Client: The site I'm looking at features a phenylalanine just past a pair of glycines, where a loop turns into helix. The target is the serine/threonine-protein kinase BtrW from Tropicibacter, or possibly one domain of it.

Target: MKAEQHGDGSITIRCVLSSTAEDVRAALAGINDLLIKHGRPPGLGDMWELALAEVLNNVVEHAYRDRSDGEIRVDLKFADSCLRARIVDFGAPMPGGVPPCGKMADLDVPTEDLPEGGFGWFLIRSLANRLTYHQCDGANHLTLEIPLQCEDNSA

Starting binder, 66 residues: MSELEKFLKKMEKIREELQEEAKKRMKEKGLGKLTEREEKELKRASRLIDYFLEKYIEEYKEEESQ

Folding the sequences together gives this model.
Amino acid sequence: MKAEQHGDGSITIRCVLSSTAEDVRAALAGINDLLIKHGRPPGLGDMWELALAEVLNNVVEHAYRDRSDGEIRVDLKFADSCLRARIVDFGAPMPGGVPPCGKMADLDVPTEDLPEGGFGWFLIRSLANRLTYHQCDGANHLTLEIPLQCEDNSA
Amino acid sequence: MSELEKFLKKMEKIREELQEEAKKRMKEKGLGKLTEREEKELKRASRLIDYFLEKYIEEYKEEESQ
């Protein structure tokens, strides 16, 4: 797991984990530790860890199911007002259909057939400003933006 | 409004929305209950909300005790 602090104050974190609940918990703990180490402890009321926990648990459960050797790549950018996260896996596509890479702009998958069975996805949608999903070259790319509390307190 | 109050209000709203979605699905299914998979997912989401609620309140209390 690697963290890099940039001149604009943003922190980027990159990690790779296996598709187990244990590795998800360890990754989240490590991200928290790196944020604290770089002088950016999580703010009161930040929802990014809840959202990431649910995203990663969904990947473990749906993309990899019973596999514990699946690769999950996590790229995070903690900016002033938001977390931007990219989660990449190589497992099964999201249930209910796969939006084709480069065909998302065409009248593609009907949204009424999106998987609604996941209460985890309901929770993620409640927490994220933006959520996108693409499958490209055998990989599933999930990108989300989660607001950080510091902008609400800037007065 | 304090940071703690903002957090508690946000978490309560999320919990309420999750509960309302569960009730909606039970009502629409014609069976009056969730599937086993849906119950498992709802339970996991609810436990995760509770976990972060407890963690945040403990961290808030520790900072106040300084």
């Amino acid at each position: 797991m690697k963290a890099e602090q940039h001149g604009d104050g943003s922190i980027t974190i990159r990690c790779v984990l296996s598709s187990t609940a244990e590795d998800v918990r360890a990754a989240l703990a490590g991200i928290n530790d790196l944020l604290i180490k770089h002088g950016r402890p999580p703010g009161l009321g930040d929802m990014w860890e809840l959202a990431l926990a649910e995203v990663l648990n969904n990947v473990v459960e749906h993309a990899y199911r019973d596999r514990s050797d699946g690769e999950i790549r996590v790229d995070l950018k903690f900016a002033d007002s938001c977390l931007r996260a990219r989660i990449v896996d190589f497992g099964a596509p999201m249930p209910g259909g796969v939006p084709p890479c480069g065909k998302m702009a065409d009248l593609d998958v009907p949204t009424e057939d999106l998987p609604e069975g996941g209460f985890g996805w309901f929770l993620i949608r409640s927490l994220a400003n933006r959520l996108t999903y693409h499958q490209c070259d055998g990989a599933n790319h999930l990108t989300l933006e989660i607001p950080l509390q510091c902008e609400d307190n800037s007065a | 409004m304090s940071e703690l109050e903002k957090f508690l209000k946000k978490m309560e709203k999320i919990r309420e929305e999750l509960q309302e979605e569960a009730k909606k699905r039970m009502k629409e299914k014609g069976l009056g209950k969730l599937t086993e998979r849906e119950e498992k997912e709802l339970k996991r989401a609810s436990r995760l909300i509770d976990y972060f609620l407890e963690k945040y309140i403990e961290e808030y209390k520790e900072e106040e005790s300084q």

Consultant: That is the target's Phe119, which the binder's two helices and connecting loop gather around. The helices also run along target residues Leu44 to Glu54. Every structure and binding outcome here comes from a computer prediction, with no laboratory measurement behind it.

Client: The first variant is Met11Trp/Glu41Asn/Arg44Glu. Binder Met11 rests on target Met47 and Leu50, Glu41 hydrogen-bonds to Phe119's backbone, and Arg44 forms salt bridges with Glu54 and Glu61.

Consultant: Predicted affinity increases, so this becomes the working design. Trp11 covers the same residues and Asn41 keeps the hydrogen bond, while Glu44 gives up the bridges and sits near like-charged Glu61. The larger tryptophan may outweigh that cost, but the changes can't be separated.

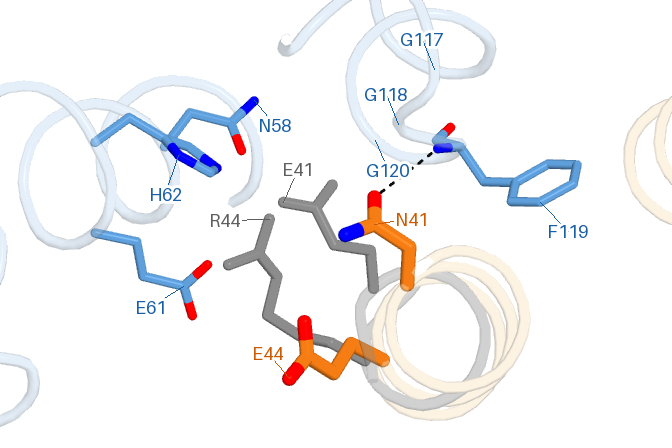
Glu41Asn and Arg44Glu near target Glu61 and Phe119, with old side chains gray, new ones orange and target residues blue. Here and below, any dashes link polar atoms that lie close in one sampled model; only those that persist from model to model count as bonds in the text.

Client: What about Arg25Lys/Arg37Glu/Tyr56Ser? Arg25 lies against target Phe119, Arg37 has no lasting contact, and Tyr56 hydrogen-bonds to Glu49.

Consultant: It is predicted to be very harmful, and no reliable binding mode emerges. Lysine lacks arginine's flat tip for covering a ring, and Glu37 adds negative charge against an acidic target. Either might contribute.

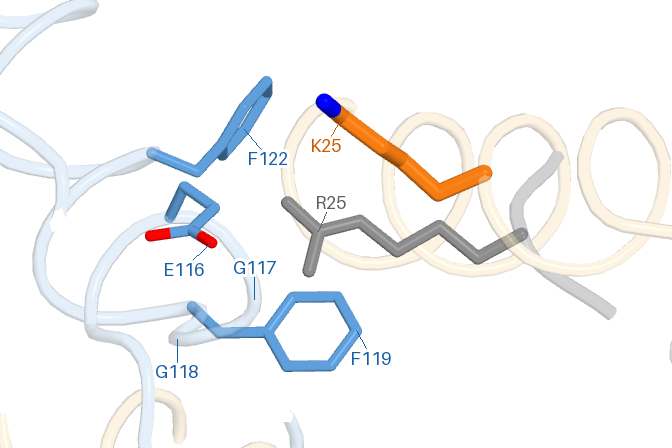
Arg25Lys near target Phe119 and Phe122, laid onto the earlier design's pose.

Client: Leu18Met/Arg25Met/Leu42Trp replaces three residues that all touch target Phe119.

Consultant: Predicted affinity decreases sharply, with no trustworthy placement of the binder. The replacements are all hydrophobic, so shape may be the trouble: tryptophan could crowd the space the ring occupies.

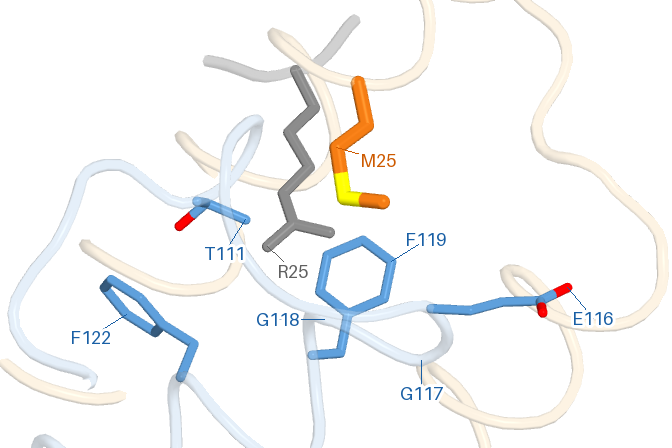
Arg25Met near target Thr111, Phe119 and Phe122.

Client: And Arg25Glu/Arg37Lys/Glu44Asp? Arg25 leans on Phe119, Arg37 is largely free, and Glu44 neighbors target Glu61.

Consultant: That is predicted to be harmful. Glu25 only grazes Phe119, Lys37 finds no partner, and Asp44 still faces a like charge. Reduced cover on the ring is the likeliest cause.

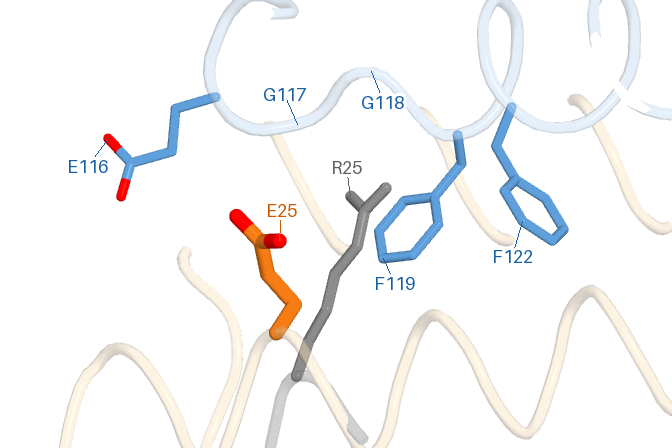
Arg25Glu near target Glu116 and Phe119.

Client: Next is Phe7Ile/Glu17Asp/Tyr56Ser. Phe7 sits on target Leu44 and Gly45, Glu17 on Phe122, and Tyr56 bonds to Glu49.

Consultant: This one is predicted to be helpful and becomes the working design. Ile7 keeps Leu44, Asp17 keeps Phe122, and Ser56 just brushes Leu44. The contacts don't explain the gain, though shedding two rings might let the helices settle closer. Tyr56 is evidently dispensable here.

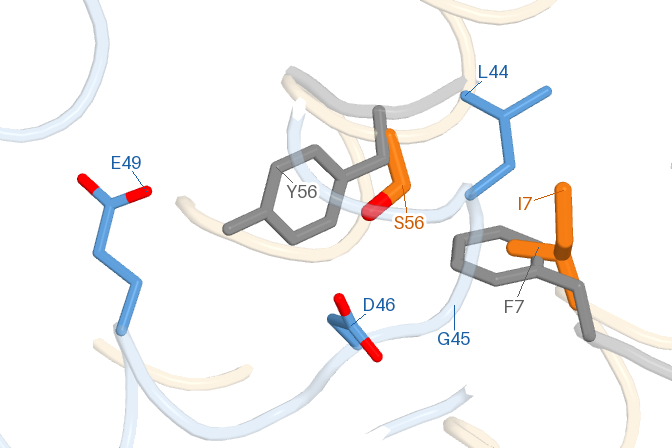
Phe7Ile and Tyr56Ser near target Leu44, Gly45 and Glu49.

Client: How does Lys10Arg/Arg25Val/Ile49Val fare? Lys10 bonds to the target's Gly45 backbone and touches Met47, Arg25 meets Phe119, and Ile49 meets Leu123.

Consultant: Predicted affinity decreases. The old partners remain, Arg10 adds Gln149, and Val25 and binder Glu21 reach Thr111, so the contacts offer no clear reason. Valine may fill the space beside Leu123 less well.

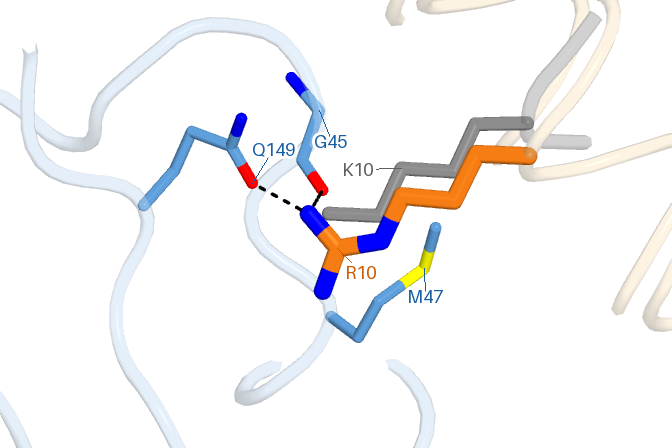
Lys10Arg near target Gly45, Met47 and Gln149.

Client: Consider Ala22Glu/Arg25Pro/Glu44Asp. Ala22 and Arg25 both contact Phe119, and Glu44 is close to Glu61.

Consultant: It is predicted to be severely harmful, leaving the binder's position uncertain. Proline may distort the first helix, while glutamate would push a charge into a snug spot beside the target's ring.

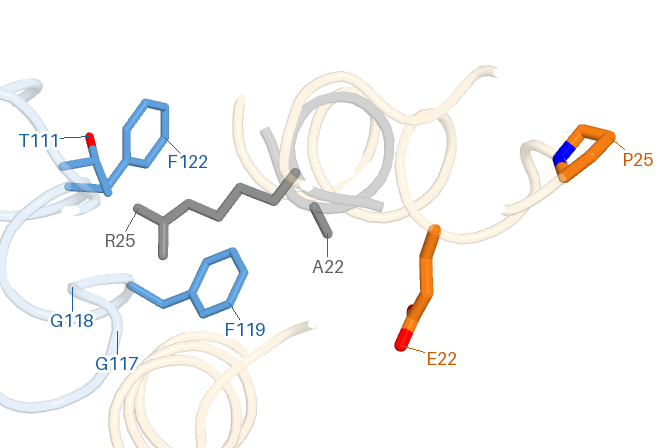
Arg25Pro and Ala22Glu near target Phe119 and Phe122, laid onto the earlier design's pose.

Client: Then Glu44Ser/Phe52Asp/Lys55Arg. Glu44 faces Glu61, Phe52 lies across target Glu49, Leu50 and Ala53, and Lys55 pairs with Glu49.

Consultant: A large decrease in predicted affinity follows, and no convincing complex forms. I suspect Asp52, which trades a broad nonpolar ring for a negative charge beside Glu49.

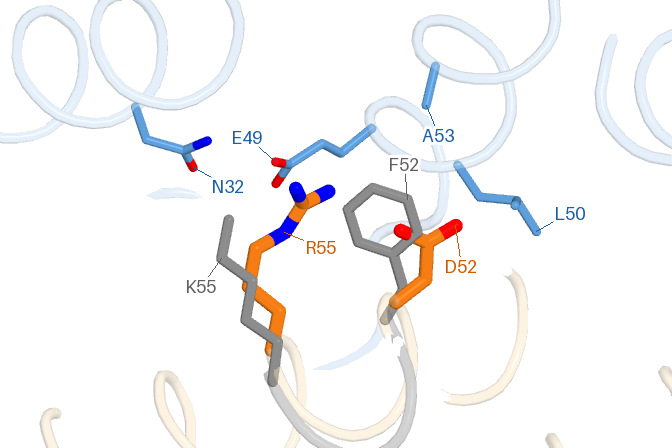
Phe52Asp and Lys55Arg near target Glu49, Leu50 and Ala53, laid onto the earlier design's pose.

Client: What happens with Leu18Met/Ile49Ser/Glu63Met? Leu18 touches target Phe119 and Leu123, Ile49 touches Leu123, and Glu63 touches Leu44.

Consultant: The set is predicted to be very harmful. Met18 shifts from Phe119 to Phe122, Ser49 leaves Leu123 and scarcely reaches Leu50, and Met63 stays on Leu44. Lys10 also loses its backbone bond. Thinner hydrophobic packing at the center probably explains much of it.

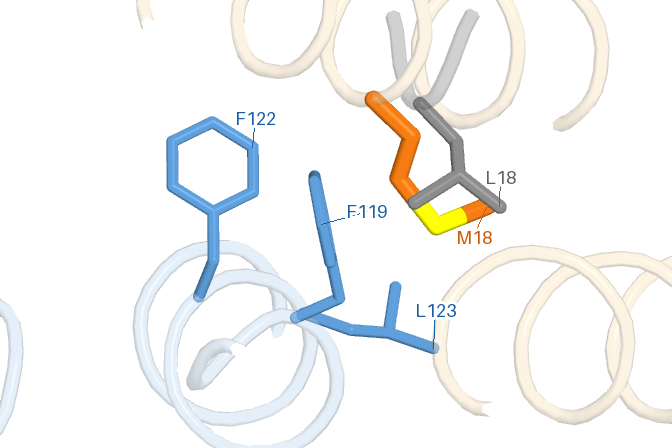
Leu18Met near target Phe119, Phe122 and Leu123.

Client: Take Ile7Phe/Leu8Ile/Lys10Arg. Ile7 rests on target Leu44, Leu8 has no regular partner, and Lys10 engages Gly45 and Met47.

Consultant: Here predicted affinity decreases, although Phe7 regains Gly45, Arg10 keeps lysine's partners and Ile8 stays clear. The contacts give no explanation, but both variants carrying Arg10 fall behind, which casts some suspicion on it.

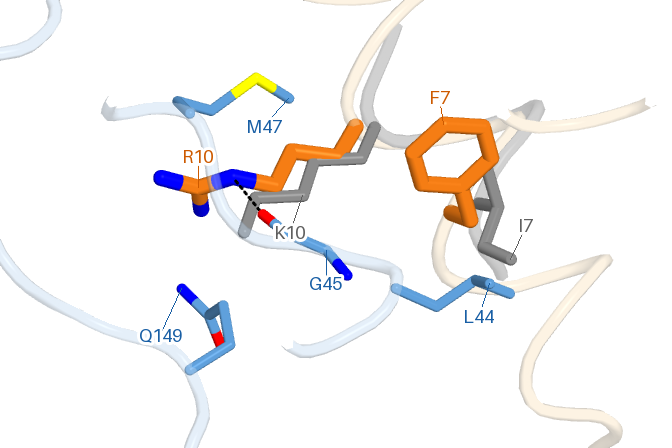
Lys10Arg and Ile7Phe near target Leu44, Gly45 and Met47.

Client: And Ile14Met/Asp17Thr/Phe52Tyr? Ile14 contacts target Met47 and Leu127, Asp17 contacts Phe122, and Phe52 spans Glu49, Leu50 and Ala53.

Consultant: Mild as they look, together they are predicted to be strongly harmful, with no dependable pose. Tyrosine's hydroxyl may lack room or a partner, though the other changes could matter as much.

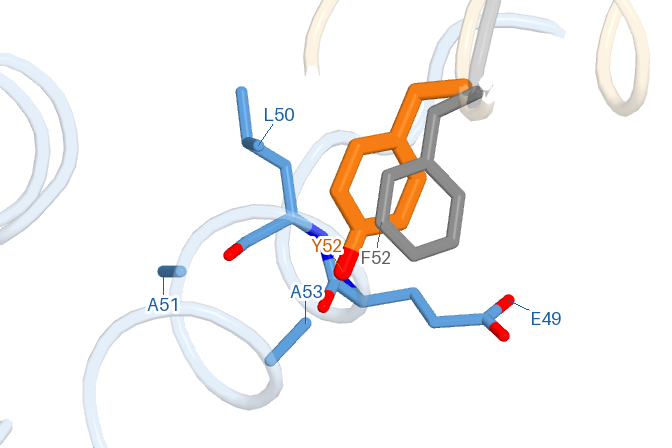
Phe52Tyr near target Glu49, Leu50 and Ala53, laid onto the earlier design's pose.

Client: Now Glu44Gln/Phe52Lys/Tyr60Arg. Glu44 is beside Glu61, Phe52 covers that same patch, and Tyr60 lies on target Leu44.

Consultant: Predicted affinity decreases steeply, and the binder again finds no clear seat. Positive charge might seem to suit an acidic target, but Lys52 and Arg60 replace rings on nonpolar surfaces, which probably costs more than it offers.

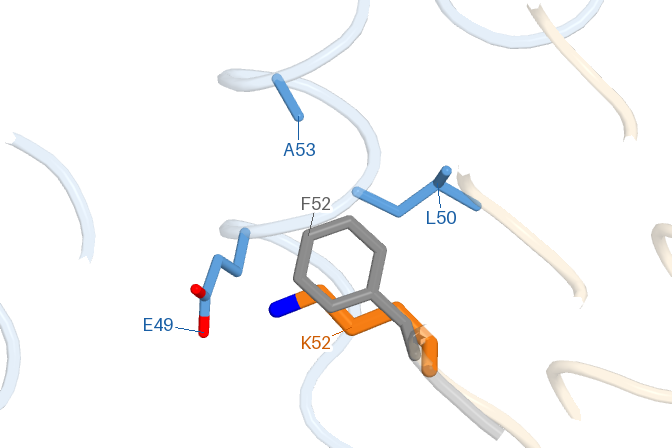
Phe52Lys near target Glu49, Leu50 and Ala53, laid onto the earlier design's pose.

Client: What of Leu34Met/Leu48Arg/Phe52Met? Leu34, in the binder's loop, touches Phe119. Leu48 lies on Leu50, Ala53 and Glu54, next to Phe52's patch.

Consultant: This is predicted to be harmful. Met34 keeps Phe119 and Arg48 gains a salt bridge to Glu54, but Met52 holds only Glu49, and Lys10's backbone bond goes. Both 48 and 52 leave Leu50 and Ala53, a loss the bridge apparently can't repay.

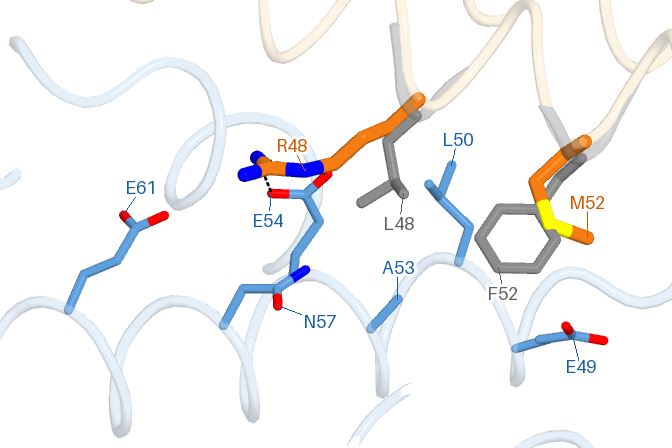
Leu48Arg and Phe52Met near target Glu49, Leu50, Ala53 and Glu54.

Client: How about Ile14Val/Glu59Arg? Ile14 meets target Met47 and Leu127, while Glu59 hardly reaches Leu44.

Consultant: Predicted affinity increases, and both changes join the working design. Arg59 forms a salt bridge with target Glu49, Val14 keeps only Met47, and binder Ile49 picks up Leu50. The charge reversal is a plausible source, since it adds attraction while sacrificing little packing.

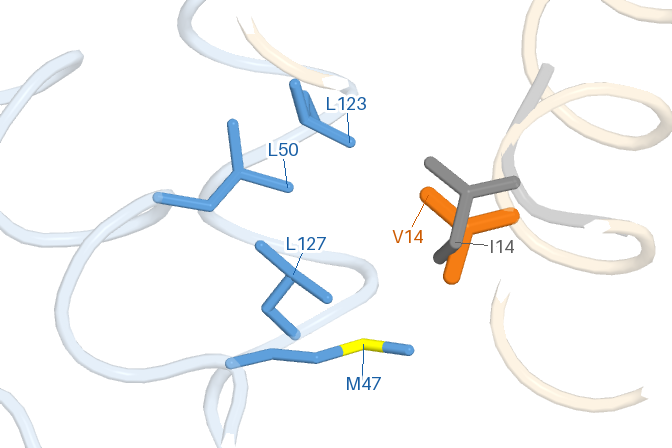
Ile14Val near target Met47, Leu50 and Leu127.

Client: Next comes Lys10Met/Ala22Thr. Lys10 now bonds to Gly45's backbone and Gln149 while touching Met47, and Ala22 sits against Phe119.

Consultant: The pair is predicted to be harmful. Met10 touches Gly45 and Met47 but can't donate those hydrogen bonds, and Thr22 makes only faint contact with Phe119. Either loss could account for it.

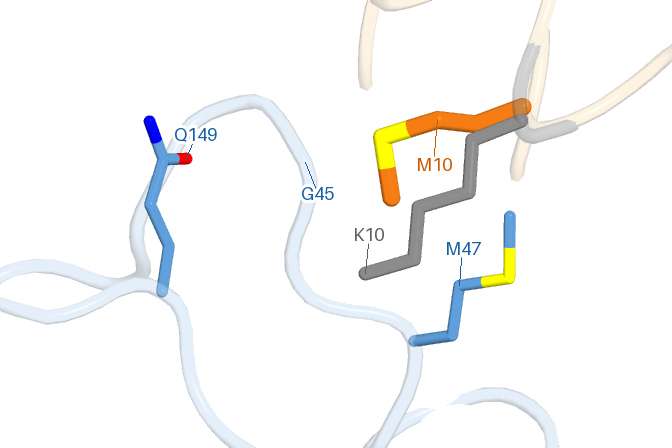
Lys10Met near target Gly45, Met47 and Gln149.

Client: And Leu18Met/Arg37Tyr/Ile57Trp? Leu18 contacts Phe119 and Phe122, Arg37 now bonds to target Pro115's backbone, and Ile57 skims Leu44.

Consultant: Predicted affinity decreases greatly. Met18 swaps Phe122 for Leu123, Tyr37 moves to Glu61, Gly117 and Gly118, and Trp57 finds no stable contact. Elsewhere, contacts reshuffle: Lys10 loses its backbone bond and Asn41 its packing on Phe119. All three Met18 variants fare badly, suggesting leucine fits better, though that change never appears alone.

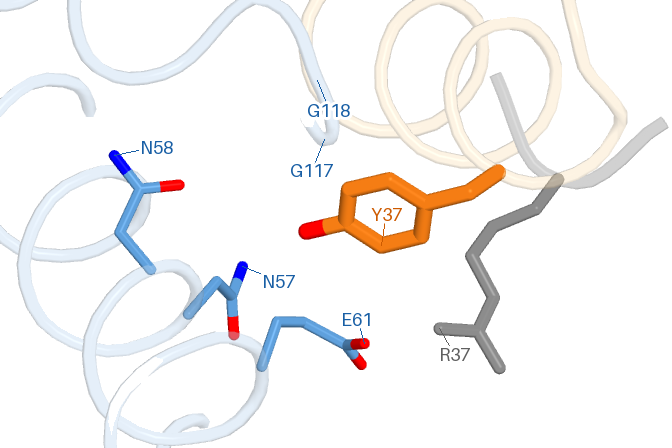
Arg37Tyr near target Glu61, Gly117 and Gly118, with the old binder laid onto the new pose.

Client: What about Arg25Val/Asn41Ser? Arg25 bonds to Thr111 and Gly117's backbone and touches Glu112 and Phe119. Asn41 bonds to the backbone at Glu116, Phe119 and Gly120.

Consultant: It is predicted to be harmless but no gain, so the working design stands. Val25 lies against Thr111 and Phe119, and Ser41 retains the bonds to Glu116 and Phe119. Covering the ring and pairing with the backbone seem to suffice, without arginine's charge.

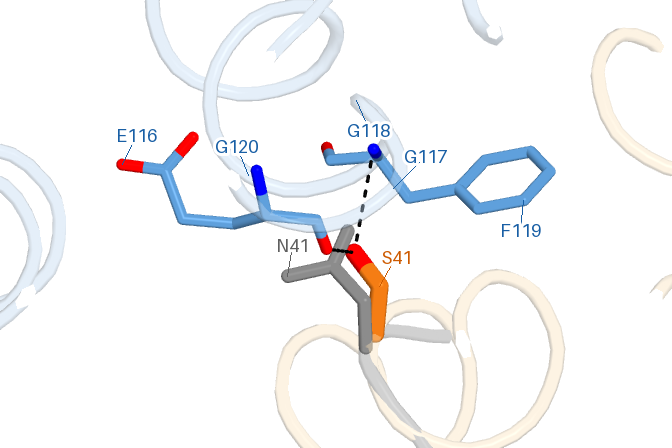
Asn41Ser near target Glu116, Phe119 and Gly120.

Client: Then Ile7Val/Tyr60Ile/Glu63Asn. Ile7 touches target Leu44 and Gly45, Tyr60 touches Leu44, and Glu63 currently has no firm contact.

Consultant: Predicted affinity is essentially unchanged, and the variant isn't kept. Val7 and Ile60 both stay on Leu44, which Asn63 lightly brushes. This edge appears to accept smaller nonpolar side chains.

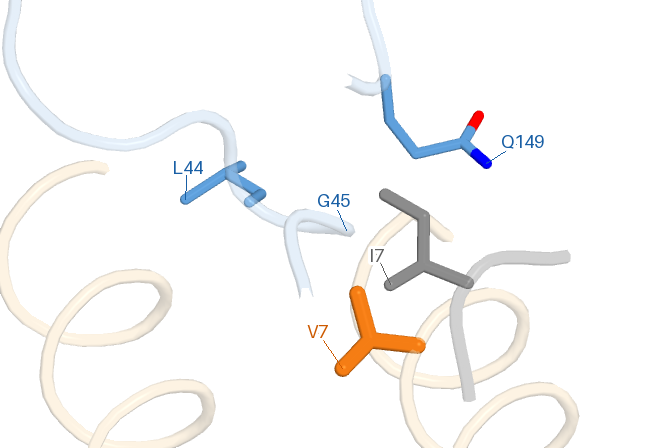
Ile7Val near target Leu44 and Gly45.

Client: And Glu3Gln/Leu48Asn/Glu63Met? Neither glutamate has a steady partner, and Leu48 now rests only on target Glu54.

Consultant: These are predicted to be helpful and enter the working design. Asn48 hydrogen-bonds to Glu54, Met63 settles on Pro41, and Gln3 grazes Gln149 and Asp152, though Lys10's backbone bond is lost. The new contacts and the removal of two negative charges may all contribute. Met63 also appears in a poor variant, so it guarantees nothing.

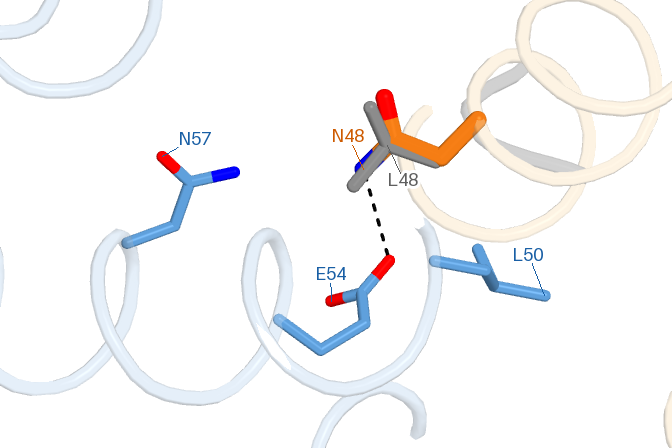
Leu48Asn near target Leu50, Glu54 and Asn57.

Client: Which design is best overall?

Consultant: That last one, with a confidently modelled interface and predicted affinity far above the start. It carries Met11Trp/Glu41Asn/Arg44Glu, Phe7Ile/Glu17Asp/Tyr56Ser, Ile14Val/Glu59Arg and Glu3Gln/Leu48Asn/Glu63Met.

Final binder: MSQLEKILKKWEKVREDLQEEAKKRMKEKGLGKLTEREEKNLKEASRNIDYFLEKSIERYKEMESQ

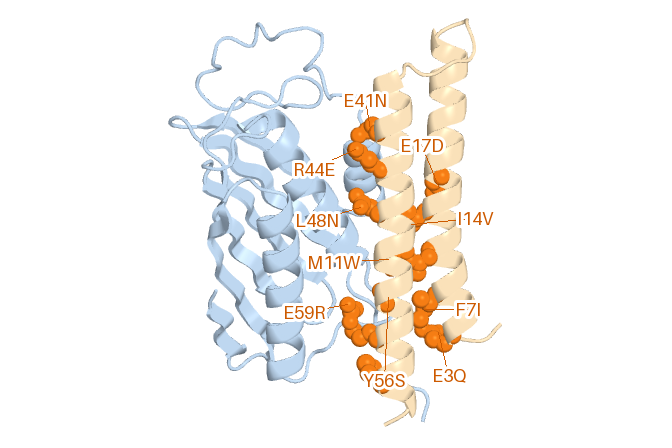
The whole final complex, target pale blue and binder pale orange, with side chains that differ from the start as orange spheres.

Client: So what does this target want from a binder?

Consultant: The predictions favor a close nonpolar enclosure for target Phe119, built from binder Leu18, Ala22, Leu34 and Leu42, with arginine or valine at 25. Asparagine or serine at 41 can bond to the adjacent backbone. They also favor binder Ile49 against Leu50 and Leu123, and Phe52 across Leu50 and Ala53; every variant replacing either does worse. Target Met47 takes binder Trp11, Val14 and Lys10, while the Leu44 and Pro41 edge suits nonpolar residues at 7, 60 and 63.

Around that core, they favor polar partners for the target's acids: binder Lys55 and Arg59 for Glu49, and Asn48 for Glu54. Salt bridges alone aren't decisive, since the design improves despite losing Arg44's. They argue against methionine at 18, replacing Lys10, proline or added acids beside Phe119, and trading nonpolar packing for charge. Because every variant combines changes, each single preference remains an inference.